# Antibody Fv variants against a DUF1905 domain-containing protein

Target, a DUF1905 domain-containing protein: MENKEAEIKRNVFEFQAVIEAVPDKGGAYVRYPGDIRKELGKGRVKVEVTFDGEPYLGSIVNMGVKNEDGSVCYIIGIRKDIRSKIGKQPGDMVFVKVKEFIK

Starting Fv, numbered sequentially along each chain, with its residues marked VH or VL below: VH: QVQLVQSGGGVVQPRRSLRLSCAASGFTFSKYFMHWVRQAPGKGLEWVAVITDNGKYKYYADSVKGRFTVSRDNSKNTLYLQMNSLRAEDTSVYYCARFHVVYSITTGSPRESHTWGQGTLVTVSS VL: QPVLTQPPSASGSPGQRVTISCSGSSSNIGSFSVNWYQQLPGTAPKLLIYSNNNRPSGVPDRFSGSKSGTSASLAISGLQSEDEAVYYCAASDYSGGSLIVFGGGTKLTVL

Folding the sequences together gives this model.
Amino acid sequence: MENKEAEIKRNVFEFQAVIEAVPDKGGAYVRYPGDIRKELGKGRVKVEVTFDGEPYLGSIVNMGVKNEDGSVCYIIGIRKDIRSKIGKQPGDMVFVKVKEFIK
Amino acid sequence: QVQLVQSGGGVVQPRRSLRLSCAASGFTFSKYFMHWVRQAPGKGLEWVAVITDNGKYKYYADSVKGRFTVSRDNSKNTLYLQMNSLRAEDTSVYYCARFHVVYSITTGSPRESHTWGQGTLVTVSS
Amino acid sequence: QPVLTQPPSASGSPGQRVTISCSGSSSNIGSFSVNWYQQLPGTAPKLLIYSNNNRPSGVPDRFSGSKSGTSASLAISGLQSEDEAVYYCAASDYSGGSLIVFGGGTKLTVL
């Protein structure tokens, strides 16, 4: 007997993204290619994320970035300590895995 | 209907240059990253380059870095590969490709639709 | 030299099941999902399997994929003569100079 529920609602989602600098600040982010407002009815979602395999807990958020069509472009921040661990900086491509963090 | 139609190949001598074109239709070209992948005769697939949707960032395989330049003209729905300082080992069929993913963290079965151009042969020969 | 390792060839008779292996490392298959491409003679590659075990629209359910650790496998059941092709595995890779890495391809012969 096997009681493994499919985690259909909480897929691990993979994508490649460019690390982008926050202007005039030391922060950085990647663009999230989905739309959490449509997916979850929320403007902010806690996530388990990896950058080049380096894990941490973060959030998908609206921070004023827009897509070319004027719609909200959600982002995921990437902290300096994580960037240091993977040896990457703004302008570099990074591999992202993300899953909604429940609880 | 999503389509990628390539042109620009041919036979060239070493150290010469060639520009490949890839015309896109059936989708909003400016929303997608675009890739070049090549295949030497009788050999496997090798990733060559990617360019971001707005063309701001470009990334290359080590084997072509400094010699090849990927570019795009979003007003013409066209992707380009400028190949300079060509070598015999660059002889390949070159494919342009779009790797499309429907993005969602709530969907149980993400969808992917990959489109490849028909391929363009580049032969670098004395 | 391909980053992902596949057997160079495989074969089976019509109706049989064949499997094609793909071996990588922690920086590619161990971290990311695996795609499979089918390349028929003289044509561009076609996406056959994505995200380890999902089929795009139009791919028959006799094609299936799996992944364990740093290895992946493509299975083809009910083998048909039109399945004769070269099959490539692919994955993202965060450690090398290539953002996408491929296997060397497996030429499948239908006997």

All structures and binding changes described here come from computation rather than experiment.

## 1. Swaps in CDR-H3, L1 and L3

VH Y103F with VL S33R/Y94H/L99F is predicted to bind much worse than the starting baseline. VL Arg33 keeps a backbone hydrogen bond to target Glu14 but loses serine's side-chain bond. VL His94 gives up Asp52, VL Phe99 trades Phe95 for Gln16, and VH Phe103 moves from Phe13 to Phe15. No single swap can be blamed.

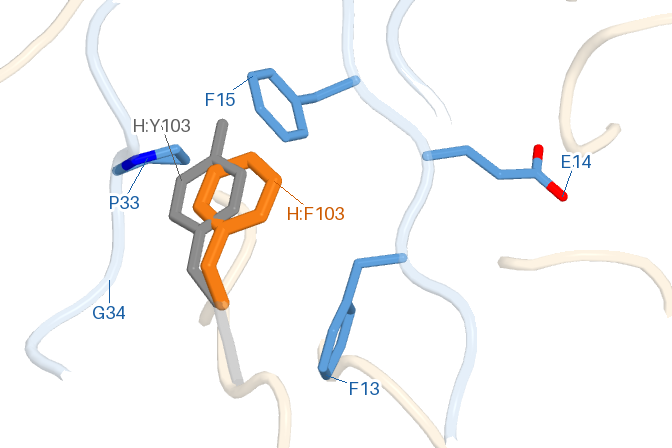
VH Y103F near target Phe13, Phe15 and Pro33, with the old side chain gray, the new one orange and target residues blue. Here and below, any dashes link polar atoms that lie close in one sampled model; some don't hold up in repeat predictions, and the text doesn't count them.

## 2. Swaps in CDR-H1, H3 and L3

VH K31R/R111K with VL S92Y is predicted to be advantageous and becomes the baseline. In CDR-L3, VL Ser92 met only target Phe95, whereas tyrosine also covers the strand from Glu14 to Gln16. VH Arg31 turns a marginal contact with Asp69 into a salt bridge and packs against Asn67. Both changes plausibly help, while VH position 111 stays off the interface.

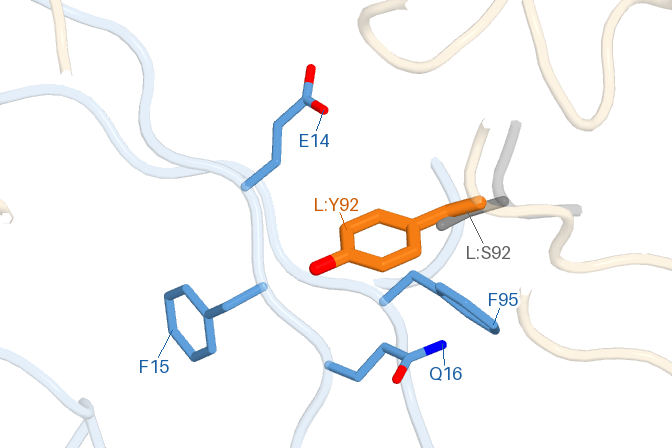
VL S92Y beside target Glu14, Phe15, Gln16 and Phe95.

## 3. Swaps in CDR-H1, H2 and L1

The mutant VH S30R/Y57N with VL S31A is predicted to bind worse. VH Arg30 gains a salt bridge to target Glu68, but VH Asn74 loses its hydrogen bond there. The smaller VH Asn57 no longer reaches Gly91, and VH Tyr59 leaves Val18, suggesting that lost packing outweighs the new charge pair. VL Ala31 retains the backbone bond to Lys97.

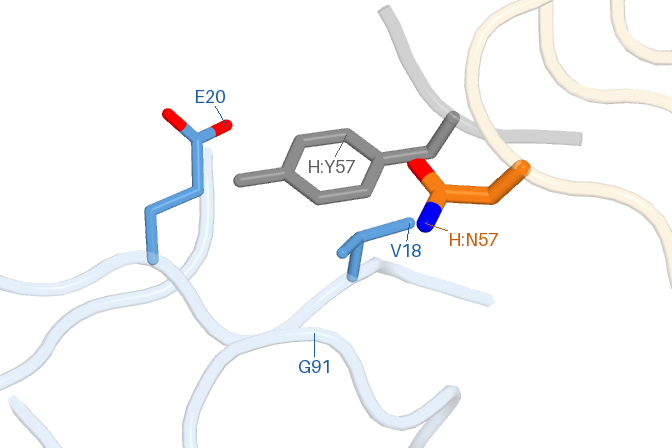
VH Y57N near target Val18, Glu20 and Gly91.

## 4. Swaps in CDR-H1, H2, L1 and L3

Predicted binding is also worse for VH S30N/N54H with VL S31A/Y94H. VH Asn30 hydrogen-bonds to target Glu68, while VH His54 makes no lasting contact. VL Ala31 now lacks the Lys97 bond, and VL His94 only grazes Asp52, where tyrosine lay against both Asp52 and Phe95.

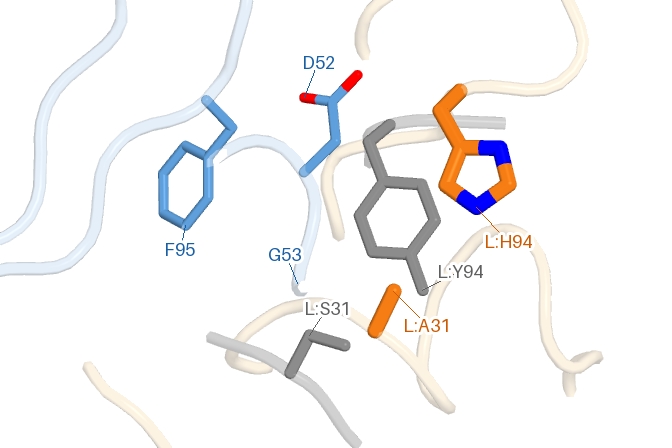
VL S31A/Y94H near target Asp52, Gly53 and Phe95.

## 5. Swaps in CDR-H1, H3 and L3

VH T28R/P110R with VL Y94S is predicted to be severely damaging. Although VH Arg28 pairs with target Asp69, VH Arg110 forfeits proline's packing on Phe13, and the short VL Ser94 falls out of contact. VL residues 32, 33 and 92 all lose interactions with Glu14, so the light chain probably sits less snugly.

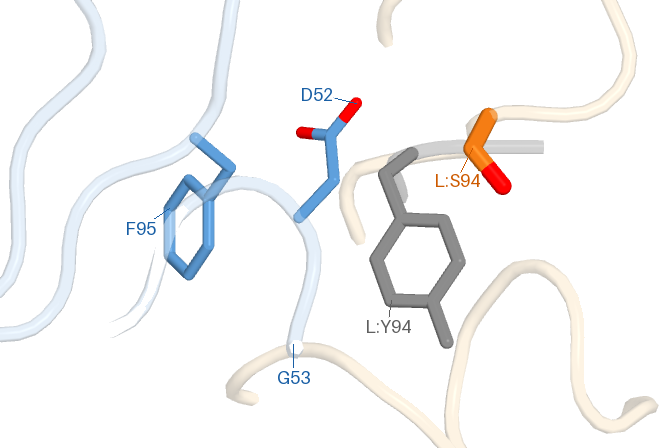
VL Y94S near target Asp52, Gly53 and Phe95.

## 6. Swaps in CDR-H3, L1 and L3

VH T106Y with VL S33H/Y94K is predicted to be tolerated, leaving the baseline in place. VH Tyr106 abandons target Leu40, and VL Lys94 merely brushes Asp52. However, VL His33 keeps a side-chain hydrogen bond to Glu14 and adds packing on Phe95, while VH Lys56 gains a salt bridge to Glu20. These gains may offset the losses, so VL Tyr94 appears replaceable in some settings.

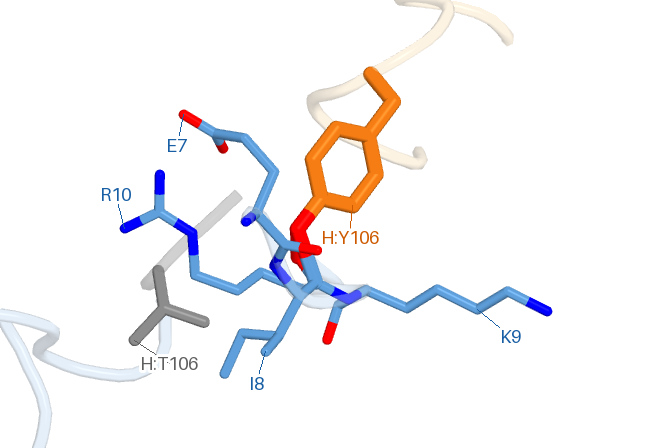
VH T106Y near target Glu7 to Arg10, with the old binder laid onto the new pose.

## 7. Swaps in CDR-H1, H2 and L3

The combination of VH S30G/H35F/Y57F and VL Y94Q is predicted to bind far worse. Without its hydroxyl, VH Phe57 keeps target Val18 but misses Gly91. VL Gln94 loses the ring's packing, and the same Glu14 interactions disappear as in mutant 5. VH positions 30 and 35 had little contact to lose.

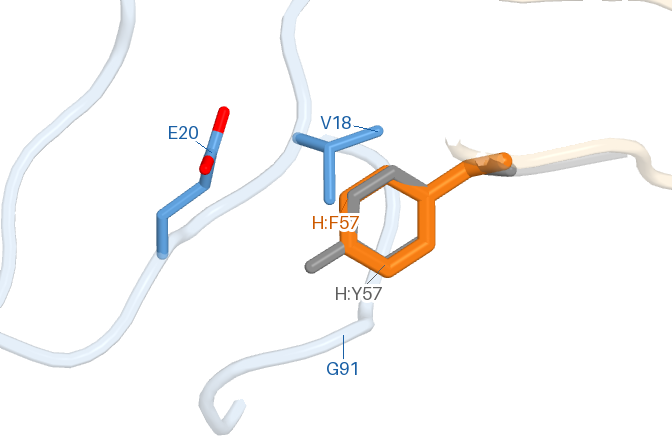
VH Y57F near target Val18, Glu20 and Gly91.

## 8. Swaps in CDR-H1, H3 and L3

VH F33W/S104D with VL L99P is predicted to bind better, and all three swaps carry forward. In CDR-H1, VH Trp33 extends phenylalanine's contacts with target Gln16 and Met93 to Ala17 and Val18, making its broader ring a likely contributor. VL Pro99 covers Met93 and Phe95 as leucine did. VH Asp104 loses a backbone bond to Asn11 and adds no contact.

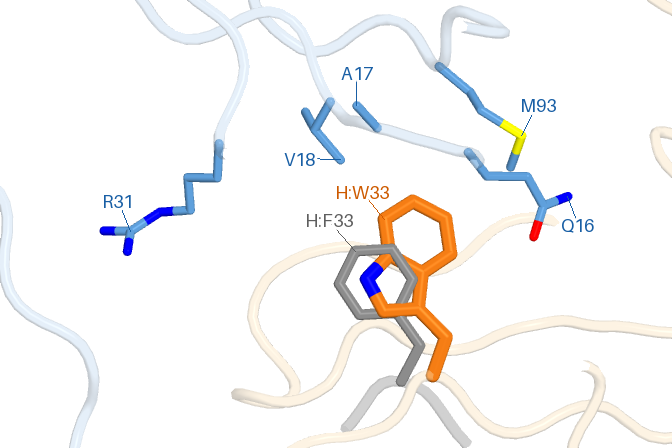
VH F33W beside target Gln16, Ala17, Val18 and Met93.

## 9. Swaps in CDR-H1 and L3

For VH R31L/W33I with VL D93Y/P99L, the prediction is much worse binding, and the Fv shifts on the target. VH Ile33 cannot reach target Val18, while the restored VL Leu99 leaves Met93 and Phe95. VH Leu31 finds Pro33, but VL Tyr93 finds no partner. The shift makes individual effects hard to separate.

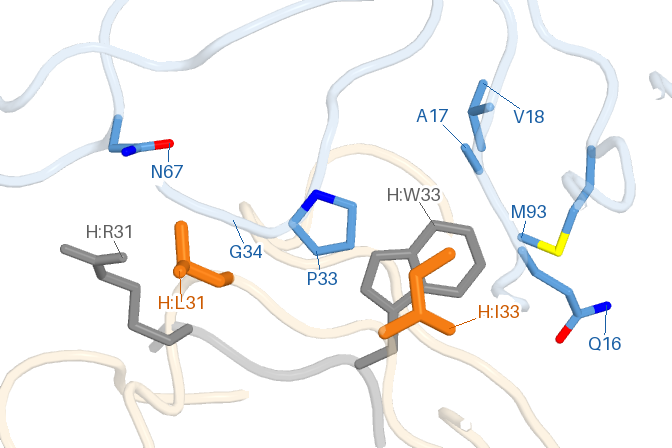
VH R31L/W33I near target Gln16, Ala17, Val18, Pro33 and Met93.

## 10. Swaps in CDR-H1 and H3

VH Y32N/T106S/P110I/S113T is predicted to be advantageous and replaces the baseline. VH Thr106 and Pro110 had no stable contacts in the preceding baseline. Now VH Ser106 bonds through its backbone to target Arg10, bonds through its hydroxyl to the Glu39 backbone, and packs against Leu40, while VH Ile110 meets Asn11. The smaller serine may let CDR-H3 settle closer, although this brings VH Asp104 near the like-charged Glu39. The other two swaps make no steady contact.

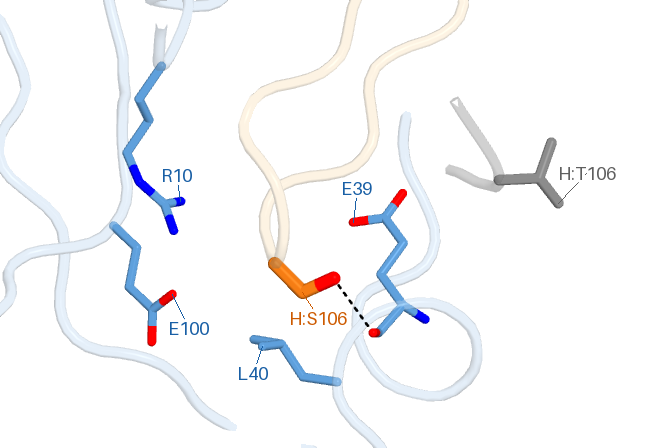
VH T106S near target Arg10, Glu39 and Leu40, with the old binder laid onto the new pose.

## 11. Swaps in CDR-H1, L1 and L3

VH W33Y with VL F32L/P99W is predicted to be highly damaging. VH Tyr33 exchanges packing along target Gln16 to Val18 for one hydrogen bond to the Gln16 backbone. VL Leu32 keeps phenylalanine's partners. The bulky VL Trp99 adds Gln16 but may crowd VL Tyr92, which loses Glu14 and Phe15.

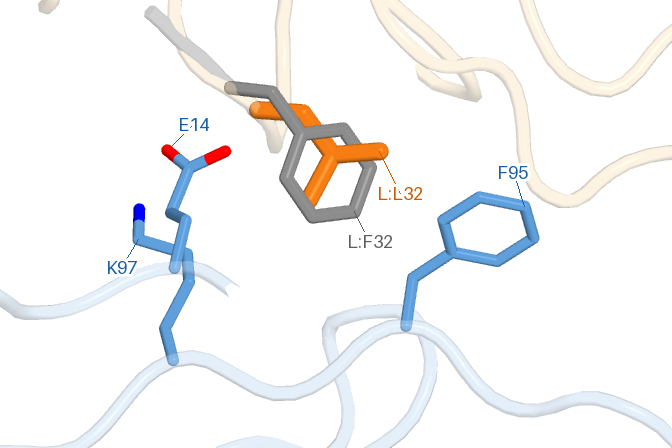
VL F32L beside target Glu14, Phe95 and Lys97.

## 12. Swaps in CDR-H2, H3 and L1

Much worse binding is predicted for VH N54H/Y103I with VL S31P/S33G. VH Tyr103 hydrogen-bonded to the backbone of target Asn11 and packed on Asn11 and Phe13; isoleucine touches Glu39 instead. VH Ile105 also loses its backbone bonds to Arg10 and Glu39, and VH His54 leaves Glu68. VL Pro31 retains the Lys97 bond, but VL Gly33 has no side chain to offer Glu14.

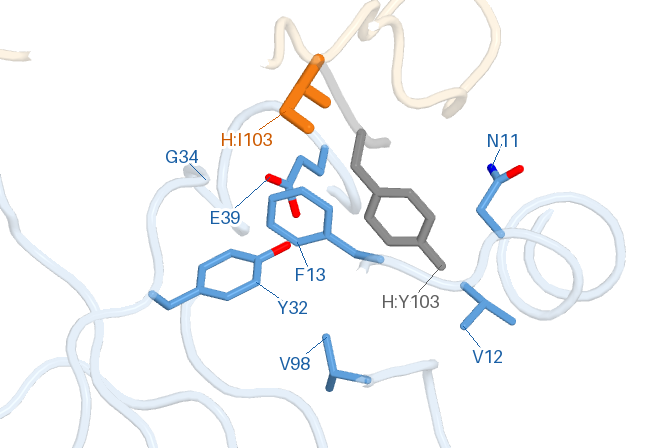
VH Y103I near target Asn11, Phe13 and Glu39.

## 13. Swaps in CDR-H2, H3 and L3

The mutant VH Y57M/G108T with VL P99M is predicted to bind far worse. Both methionines keep their predecessors' partners, but VH Thr108 loses glycine's backbone bonds to target Asn11. A branched side chain may not suit this close approach of CDR-H3. The VH bonds to Glu68 and Asp69 also disappear.

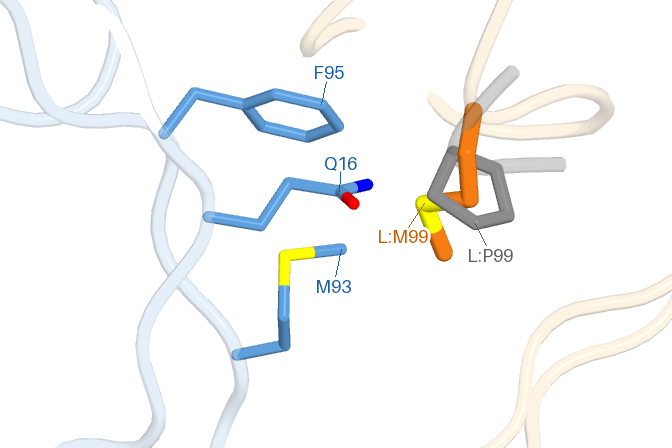
VL P99M beside target Gln16, Met93 and Phe95.

## 14. Swaps in CDR-H1, H3 and L1

VH W33F/Y103V with VL S33G is predicted to be damaging. Each side chain shrinks: VH Phe33 loses target Val18, VH Val103 leaves Asn11 and only skims Phe13, and VL Gly33 again lacks the side-chain bond to Glu14. New polar contacts from VH His35 to Gln16 and VH Asp53 to target Arg31 apparently do not compensate.

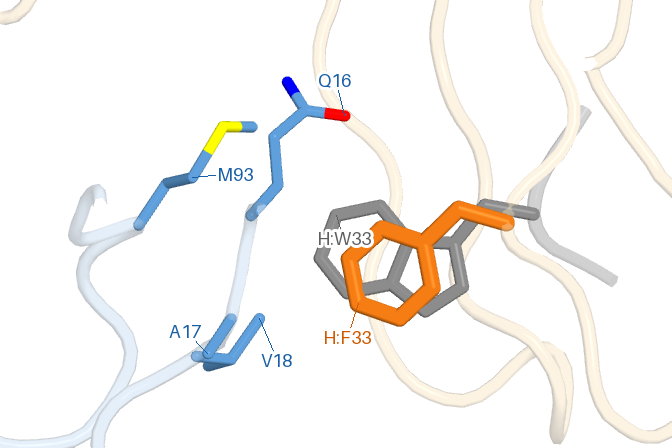
VH W33F beside target Gln16, Ala17, Val18 and Met93.

## 15. Swaps in CDR-H2, L1 and L3

VH T52I with VL S33N/P99L is predicted to bind much worse. VH position 52 remains marginal at target Val18, and VL Leu99 adds Gln16 to proline's contacts. VL Asn33 loses the side-chain bond to Glu14, VL Tyr92 leaves that residue, and CDR-H3 loosens at Asn11. The local changes do not readily explain so large a drop.

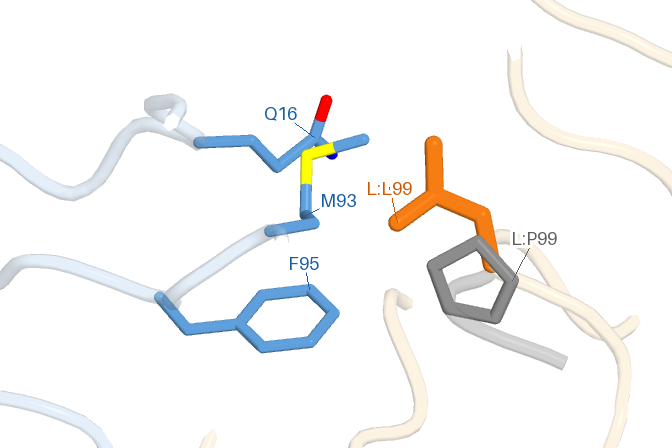
VL P99L beside target Gln16, Met93 and Phe95.

## Final design

Mutant 10 is the best overall and is predicted to bind far better than the start, with a confidently modelled interface. It carries VH K31R/Y32N/F33W/S104D/T106S/P110I/R111K/S113T and VL S92Y/L99P.

Final sequence: VH: QVQLVQSGGGVVQPRRSLRLSCAASGFTFSRNWMHWVRQAPGKGLEWVAVITDNGKYKYYADSVKGRFTVSRDNSKNTLYLQMNSLRAEDTSVYYCARFHVVYDISTGSIKETHTWGQGTLVTVSS VL: QPVLTQPPSASGSPGQRVTISCSGSSSNIGSFSVNWYQQLPGTAPKLLIYSNNNRPSGVPDRFSGSKSGTSASLAISGLQSEDEAVYYCAAYDYSGGSPIVFGGGTKLTVL

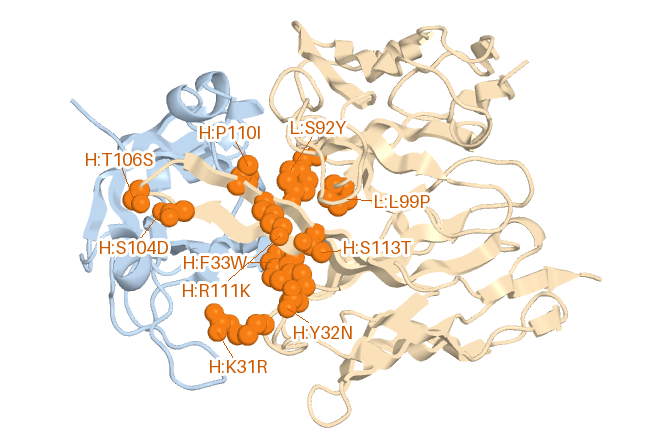
The final complex, with the target pale blue, the binder pale orange and side chains that differ from the start as orange spheres.

## What the predictions favor

Because every mutant combines swaps, these preferences are inferences. The target's strands at Glu14 to Val18 and Gly91 to Lys97 favor broad aromatic cover from VH Trp33, Tyr57 and Tyr59 and VL Phe32 and Tyr92, alongside the compact VL Pro99. VL Tyr94 is usually worth keeping. Target Glu14 favors a side-chain hydrogen bond from VL position 33, which serine or histidine supplies.

Around target Arg10 to Phe13, Glu39 and Leu40, the predictions favor VH Tyr103, the hydrophobic VH Ile105 and Ile110, and the small VH Ser106 and Gly108, which bond through their backbones. VH Arg31 suits the acidic Asp69 loop.

The changes to avoid are shrinking VH residues 33, 57 or 103, enlarging VH Gly108 or VL Pro99, and trading central packing for peripheral salt bridges.